# Substitutions in a nanobody against serine O-acetyltransferase

The nanobody covered a surface of loops on serine O-acetyltransferase from *Segatella copri*, where exposed hydrophobic side chains lay among lysines and accessible backbone groups. All structures were computed, as was every verdict on binding; nothing was measured.

Target sequence: MYKNQFGPGLYIMHYGTIVVNPLCRIGINCNINADVNIGMGGSIIGNDCYISPGVKIVKPVHIGNHVVIGANAVVTKDIPDDCMVVGIPAKIIKRFDHNIQQWVKV

Starting nanobody: QVQLQESGGGLVQAGGSLRLSCAVSGITISRYNMYWYRQAPGKQRELVAIILIDGTLLYADSAKGRFTISRDNTKNTVYLQMDNLKPEDTAVYYCNAHNDDGDYWGQGTQVTVSS

The two are predicted to dock like this:
Amino acid sequence: MYKNQFGPGLYIMHYGTIVVNPLCRIGINCNINADVNIGMGGSIIGNDCYISPGVKIVKPVHIGNHVVIGANAVVTKDIPDDCMVVGIPAKIIKRFDHNIQQWVKV
Amino acid sequence: QVQLQESGGGLVQAGGSLRLSCAVSGITISRYNMYWYRQAPGKQRELVAIILIDGTLLYADSAKGRFTISRDNTKNTVYLQMDNLKPEDTAVYYCNAHNDDGDYWGQGTQVTVSS
Repeated sequence: MYKNQFGPGLYIMHYGTIVVNPLCRIGINCNINADVNIGMGGSIIGNDCYISPGVKIVKPVHIGNHVVIGANAVVTKDIPDDCMVVGIPAKIIKRFDHNIQQWVKV
Repeated sequence: QVQLQESGGGLVQAGGSLRLSCAVSGITISRYNMYWYRQAPGKQRELVAIILIDGTLLYADSAKGRFTISRDNTKNTVYLQMDNLKPEDTAVYYCNAHNDDGDYWGQGTQVTVSS
């Protein structure tokens, strides 16, 4: 991994294989779980993201802040701030509503 | 020049099968992630299947159990076997090759599934 590829506060909750392409940049306070692959082309990931086990990011994408990516999801497109995504391909299933401080179904 | 040429599309009855091919020149497919995408009229292009450089196969939820991606590195060709086709599979199917050095797309092949 290159210097300054990750912002402060990176949490790796479980030991396992994590692959991050050297062109990728990841913000502060992100959680990255086992069997995650952040692949070729250099993705940009914002702050406070939770990347569940088995996630594959297979295209260069911009992922915003406060994003939750569900287990085994495959990401091919940009993800806005405050989203929860699941599936293959990953699709938004919830958004965080800051006015009520809750995840809301979409 | 890098060229991806899809073939094998056509008109097929629902429940039928088609095999798409993507013949590649100018790059060696074993060094790329290889994808099939599709685009139906009025819709955004969507993922169908991936074969990663390490051989891992990934399928869109809409394709699981019906479609199979494969490659033949000696022929520099990627395939999509499509079984139990449905009218909603009607689309232009695109081959895509991607790695840190490049992102290349074919021109597409039309698949039309009649009920």

Residues are numbered sequentially along each chain, without an antibody numbering scheme. At the outset, the binder's CDR3 lay against target Asn21, Met40, Gly41 and Lys59, while CDR1 and CDR2 met target Val58 and nearby residues. The framework reached target Lys59, Thr76, Lys77, Ile88 and Pro89. Each mutant was built from, and compared with, the best design so far, called the working design. Below, residues belong to the binder unless assigned to the target.

## 1. Positions 58, 59, 98 and 103

L58G + Y59A + H98Y + D103N was predicted to bind far worse, and no reliable complex emerged. In CDR2, Leu58 had rested on target Lys56 and Val74, while Tyr59 only grazed the target. In CDR3, His98 had contacted target Met40 and Lys59, and Asp103 had formed a salt bridge with that lysine. Removing a hydrophobic side chain and a charge together may have been costly.

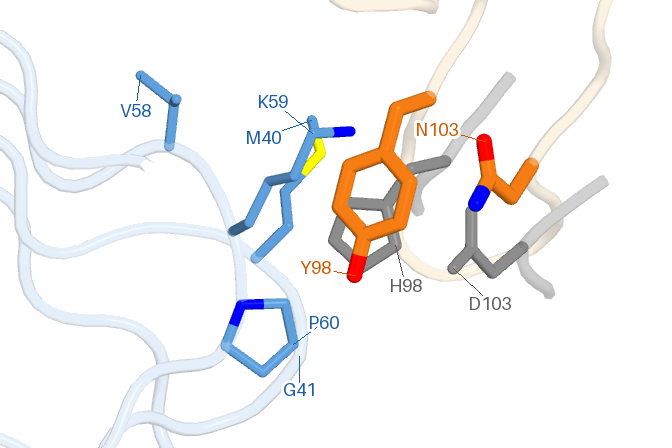
H98Y and D103N near target Met40 and Lys59, with old side chains in gray, new ones in orange and target residues in blue. The close-ups each come from a single predicted structure, whose polar contacts are dashed; the discussion ignores those that don't recur across predictions.

## 2. Positions 96 and 100

Computed binding fell steeply with N96F + D100E, leaving the pose uncertain. Asn96 had hydrogen-bonded to target Lys59, which phenylalanine cannot do. Asp100 had bonded to target Asn21 and the Gly41 backbone; glutamate retains the carboxylate but extends its reach.

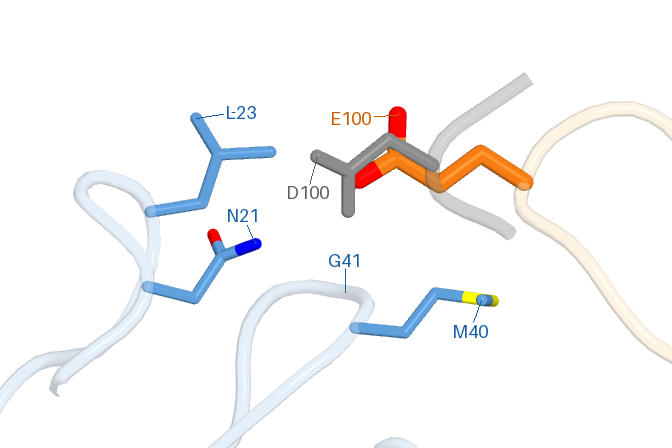
D100E beside target Asn21, Met40 and Gly41.

## 3. Positions 35 and 54

Y35F + D54N ranked better and became the working design. In CDR1, Phe35 gave up tyrosine's hydrogen bond to the target Val58 backbone but still lay against target Val58 and Lys59. Position 54 made no persistent contact in either form. His98 exchanged packing on target Met40 for a bond to its backbone, and framework contacts with target Thr76 and Lys77 lapsed. The hydroxyl appeared dispensable, although the contacts did not explain the gain.

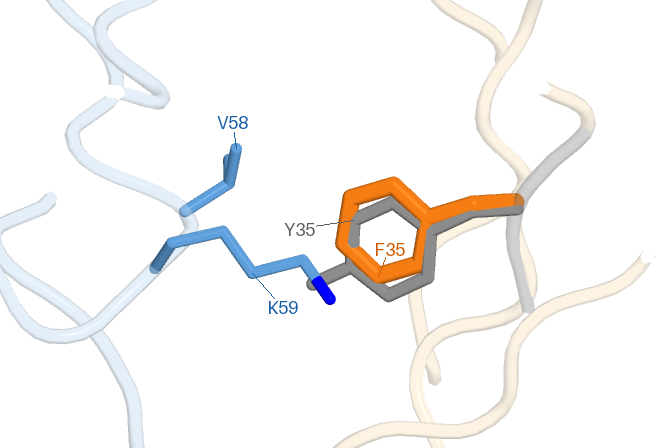
Y35F beside target Val58 and Lys59.

## 4. Positions 35 and 98

F35Y + H98Y was predicted to diminish binding greatly. Tyr35 recovered its backbone bond. Tyr98 touched target Met40, Lys59 and Pro60 but lacked histidine's bond to the Met40 backbone, and Asp100 lost its bond to target Asn21. The added hydroxyls may have been hard to accommodate without shifting CDR3.

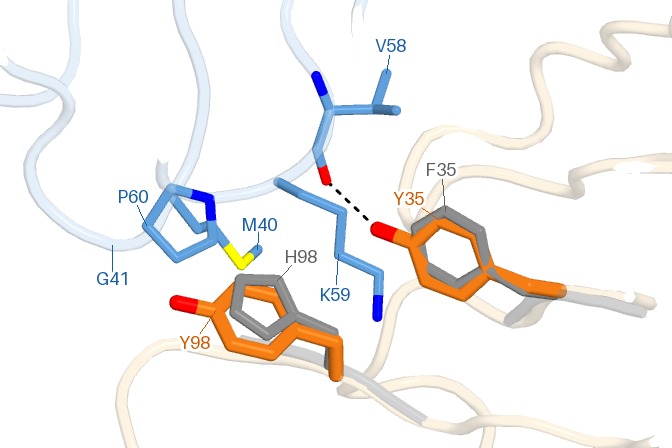
H98Y and F35Y with target Met40, Val58, Lys59 and Pro60.

## 5. Positions 35 and 100

Predicted binding was sharply reduced by F35L + D100I, and the mutant had no dependable pose. Leucine replaced the flat ring lying on target Val58 and Lys59, while isoleucine could not supply aspartate's side-chain hydrogen bonds. Either loss could have been responsible.

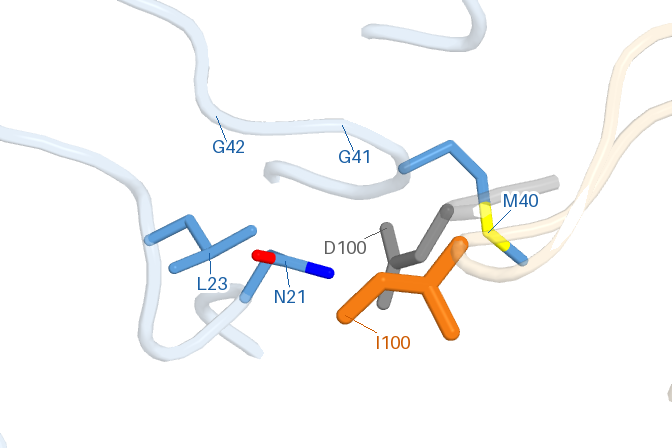
D100I near target Asn21, Leu23, Met40 and Gly41.

## 6. Positions 33 and 35

N33K + F35W ranked far worse and could not be placed with confidence. Asn33, in CDR1, had only brushed target Met40 and Val58. Lysine added positive charge in the vicinity of target Lys59, and tryptophan enlarged a ring already in contact, so repulsion and crowding were both plausible.

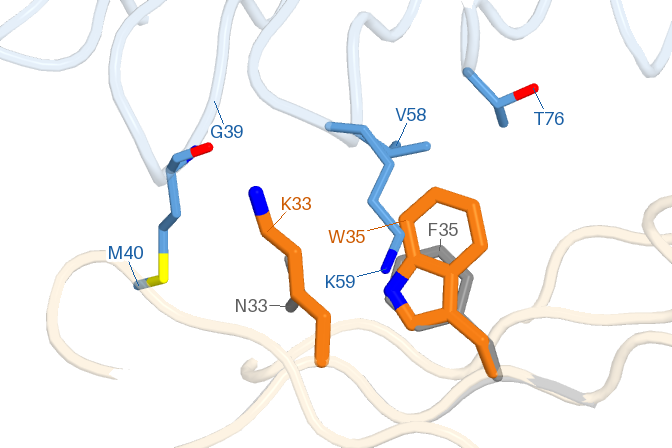
F35W and N33K, superimposed on the earlier design's pose, with target Met40, Val58 and Lys59.

## 7. Positions 98 and 100

H98L + D100N left predicted binding essentially unchanged and was not retained. Leu98 lay on target Met40 and Lys59, without histidine's backbone bond or its contact with target Pro60. Asn100 preserved the bonds to target Asn21 and Gly41 and touched target Leu23 instead of Met40. The Asp103 salt bridge and Ile53's contact with target Met40 disappeared. Hydrogen bonding seemed to matter more than charge at position 100.

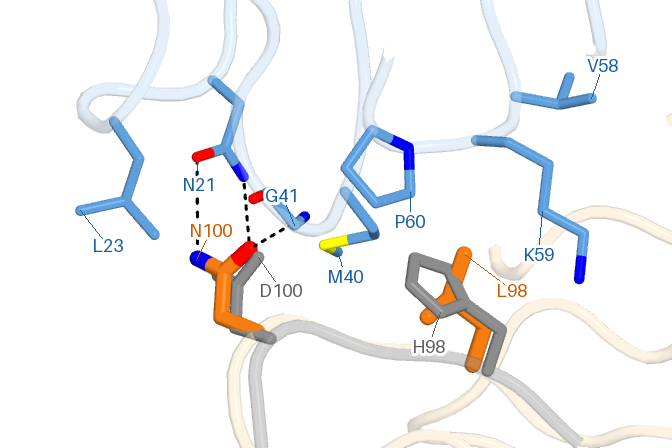
D100N and H98L with target Asn21, Leu23, Met40, Gly41 and Lys59.

## 8. Positions 50 and 99

With I50V + N99D, computed binding went down markedly. Valine, one carbon shorter, no longer reached target Val58 from CDR2, although Leu52 now did. Asp99, like asparagine, only skimmed target Met40. Ile53 and His98 lost their contacts with that methionine, and Asp100 its bond to target Asn21. Poorer packing or the added charge may have unsettled the neighbouring loops.

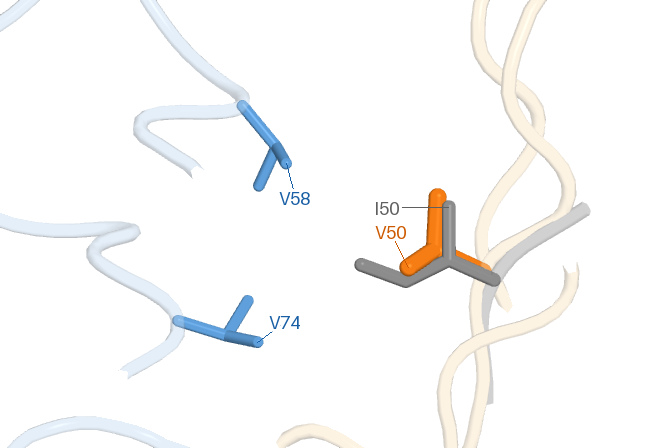
I50V near target Val58 and Val74.

## 9. Positions 33, 59, 96 and 98

N33V + Y59W + N96Q + H98D was predicted to bind much worse and gave no trustworthy complex. Positions 33 and 59 had been marginal contacts. Glutamine lengthened the amide that bonded to target Lys59, and aspartate replaced a ring lying on target Lys59 and Pro60. A carboxylate probably suited that largely nonpolar spot poorly, but its effect was not isolated.

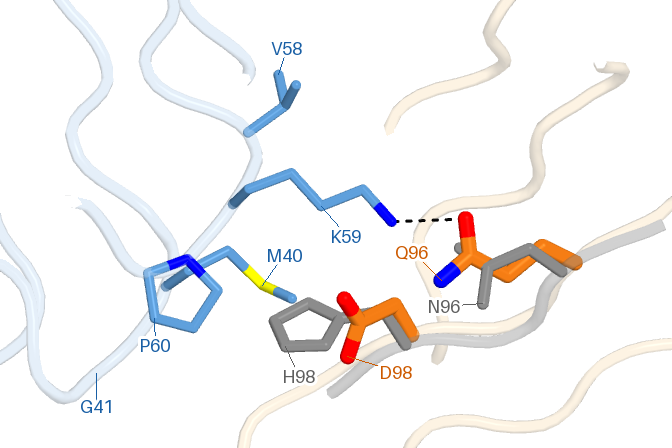
H98D and N96Q near target Met40, Lys59 and Pro60.

## 10. Positions 96, 99, 100 and 103

N96S + N99D + D100F + D103E also ranked far worse, with its placement unresolved. Both polar partners of target Lys59 changed length, position 99 gained a charge, and Phe100 lacked a polar group for target Asn21 and Gly41. Much of CDR3's hydrogen bonding was probably disturbed at once.

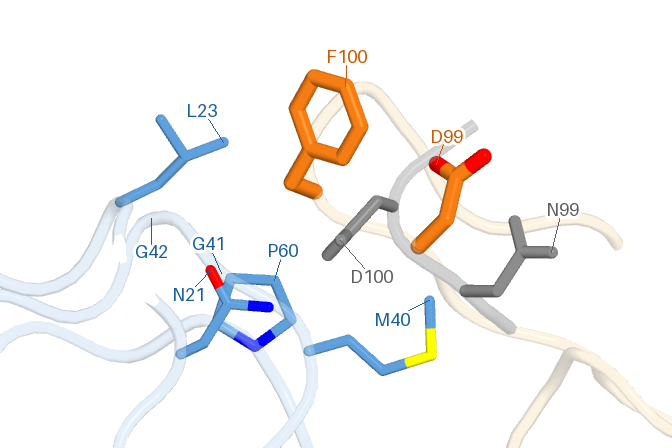
D100F and N99D near target Asn21, Met40, Gly41 and Pro60.

## 11. Positions 50 and 98

I50D + H98R greatly reduced predicted binding, and no convincing pose was found. Aspartate put a charge where isoleucine had covered target Val58, and arginine brought another beside target Lys59. Burial of the first or repulsion of the second could account for the result.

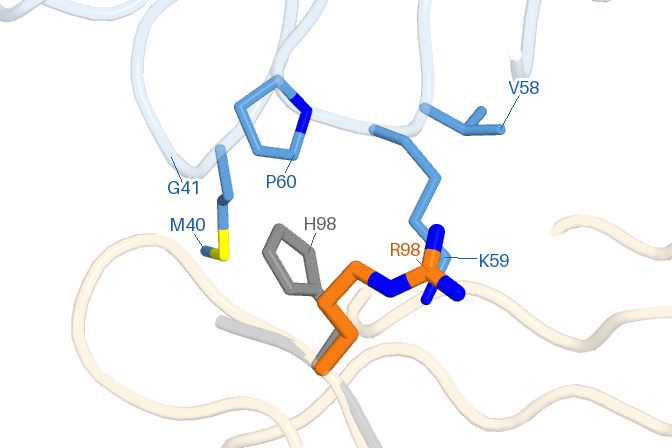
H98R, overlaid on the earlier design's pose, with target Met40, Lys59 and Pro60.

## 12. Positions 58 and 59

L58I + Y59T was predicted to boost binding, and both substitutions entered the working design. Ile58 kept the contact with target Val74 and exchanged target Lys56 for Ile88, giving it wholly hydrophobic partners. Thr59 grazed target Ile88 just as tyrosine had, suggesting that a large ring was unnecessary there. Either substitution could have supplied the gain.

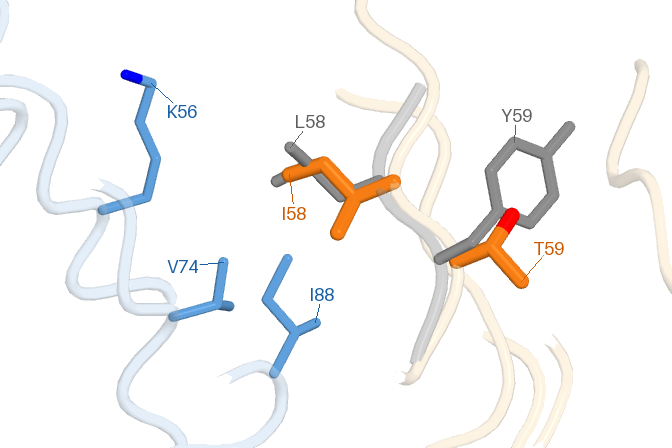
L58I and Y59T with target Lys56, Val74 and Ile88.

## 13. Positions 53 and 99

I53F + N99V ranked worse. In CDR2, Phe53 maintained the contact with target Met40, but Val99 lost the one asparagine made in the working design. Asn33 and Leu52 gained contacts with target Val58, and Tyr37 bonded to target Lys59. However, His98 lost its hold on target Met40 and Lys59, and Asp100 its bond to target Asn21. The gains apparently did not offset the loosening of CDR3.

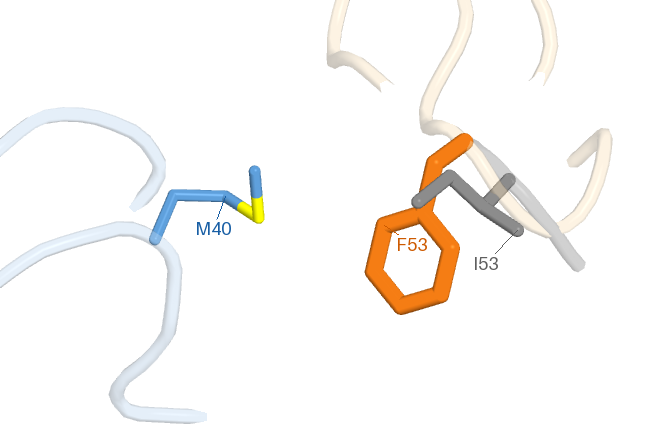
I53F beside target Met40.

## 14. Positions 53 and 96

Computed binding dropped heavily for I53L + N96W, which lacked a credible pose. Leucine was a conservative replacement for the isoleucine on target Met40. Tryptophan was the likelier cause, since it put a bulky ring in place of the small amide that had bonded to target Lys59.

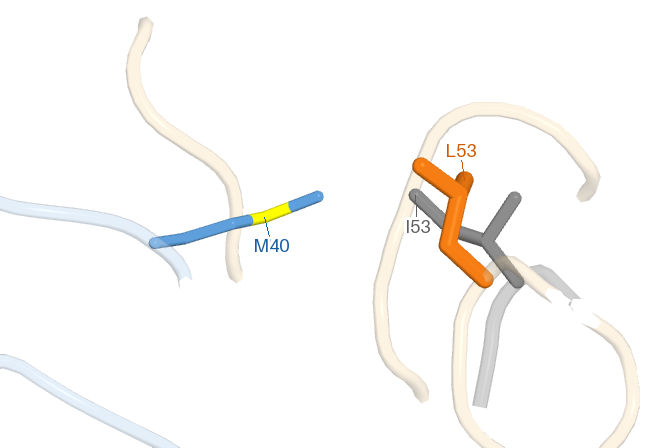
I53L near target Met40.

## 15. Positions 52 and 100

L52F + D100E ranked about level with the working design, which was kept. Phe52 lay against target Val58, which leucine had scarcely reached. Leu47 regained target Thr76, while Ile53 lost target Met40. Glu100 reproduced aspartate's contacts with target Asn21, Met40 and Gly41. This tolerance pointed to N96F as the main problem in mutant 2, although the backgrounds differed.

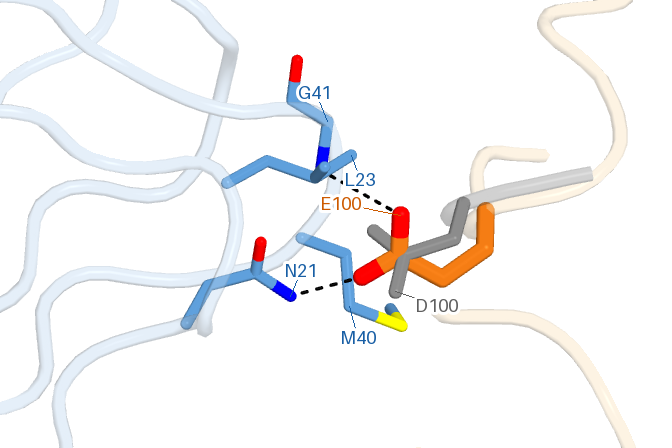
D100E with target Asn21, Leu23, Met40 and Gly41.

## 16. Positions 31, 58, 59 and 98

Predicted binding was improved by R31T + I58L + T59V + H98F, and this became the working design. Phe98 spread across target Met40, Gly41, Lys59 and Pro60, replacing histidine's backbone bond with broader packing. Leu58 returned to target Lys56 and Val74, Val59 stayed peripheral, and position 31, in CDR1, still made no lasting contact. The Asp103 salt bridge was lost. The phenyl ring offered the clearest explanation, though it was not tested alone.

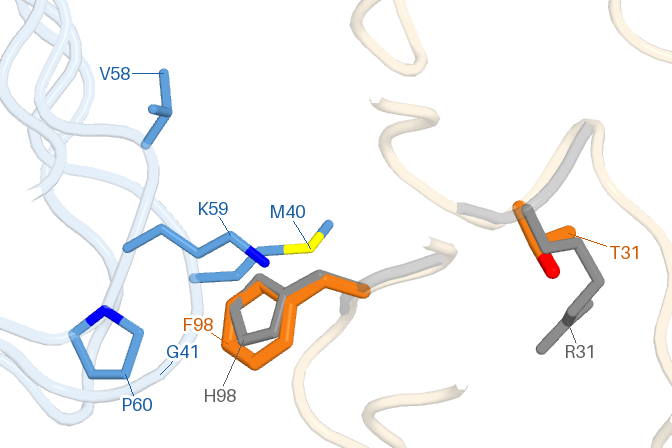
H98F and R31T, shown with target Met40, Gly41, Lys59 and Pro60.

## 17. Positions 98 and 100

F98H + D100T was predicted to bind worse and was set aside. His98 touched target Lys59 and Pro60 but not Met40 or Gly41. Thr100, perhaps too short, lost the bonds to target Asn21 and Gly41. Tyr37 no longer touched target Lys59, and the return of the Asp103 salt bridge did not make up the difference.

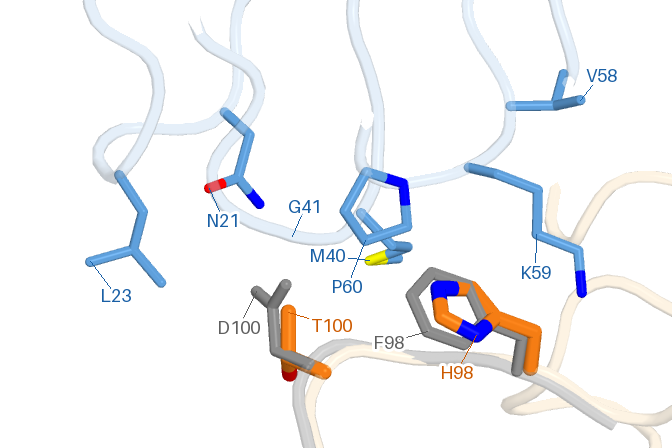
F98H and D100T with target Asn21, Met40, Gly41, Lys59 and Pro60.

## The resulting design

Mutant 16 was the best overall. It differed from the start by R31T + Y35F + D54N + Y59V + H98F, ranked far better, and had a confidently modelled interface.

Final nanobody: QVQLQESGGGLVQAGGSLRLSCAVSGITISTYNMFWYRQAPGKQRELVAIILINGTLLVADSAKGRFTISRDNTKNTVYLQMDNLKPEDTAVYYCNAFNDDGDYWGQGTQVTVSS

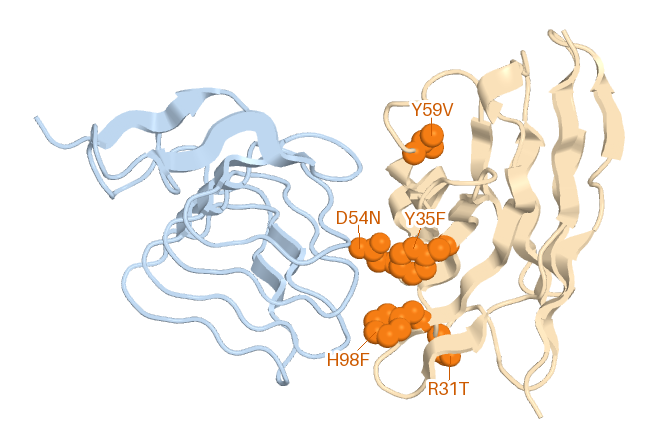
The whole final complex, with the target in pale blue, the binder in pale orange and side chains that differ from the start as orange spheres.

## What the predictions favored

The predictions favored hydrophobic cover over target Met40, Val58, Lys59 and Pro60, supplied by phenylalanines at binder positions 35 and 98 and isoleucines at 50 and 53. Leucine or isoleucine at 58 suited target Val74. In the framework, which was never varied, Tyr37, Gln44, Leu47 and Asp61 met target Lys59, Lys77, Pro89 and Ile88, respectively.

Polar contacts were favored from Asn96 to target Lys59, and from aspartate, asparagine or glutamate at 100 to target Asn21 and the Gly41 backbone. Asn99 added packing on target Met40. The Tyr35 hydroxyl, the Tyr59 ring and the Asp103 salt bridge appeared expendable.

Since substitutions were always combined, the cautions remain inferences. The predictions argued against replacing Asn96, shortening or charging Ile50, using leucine or tryptophan at 35, placing tyrosine or a charged residue at 98, and making position 100 hydrophobic or too short to reach its partners.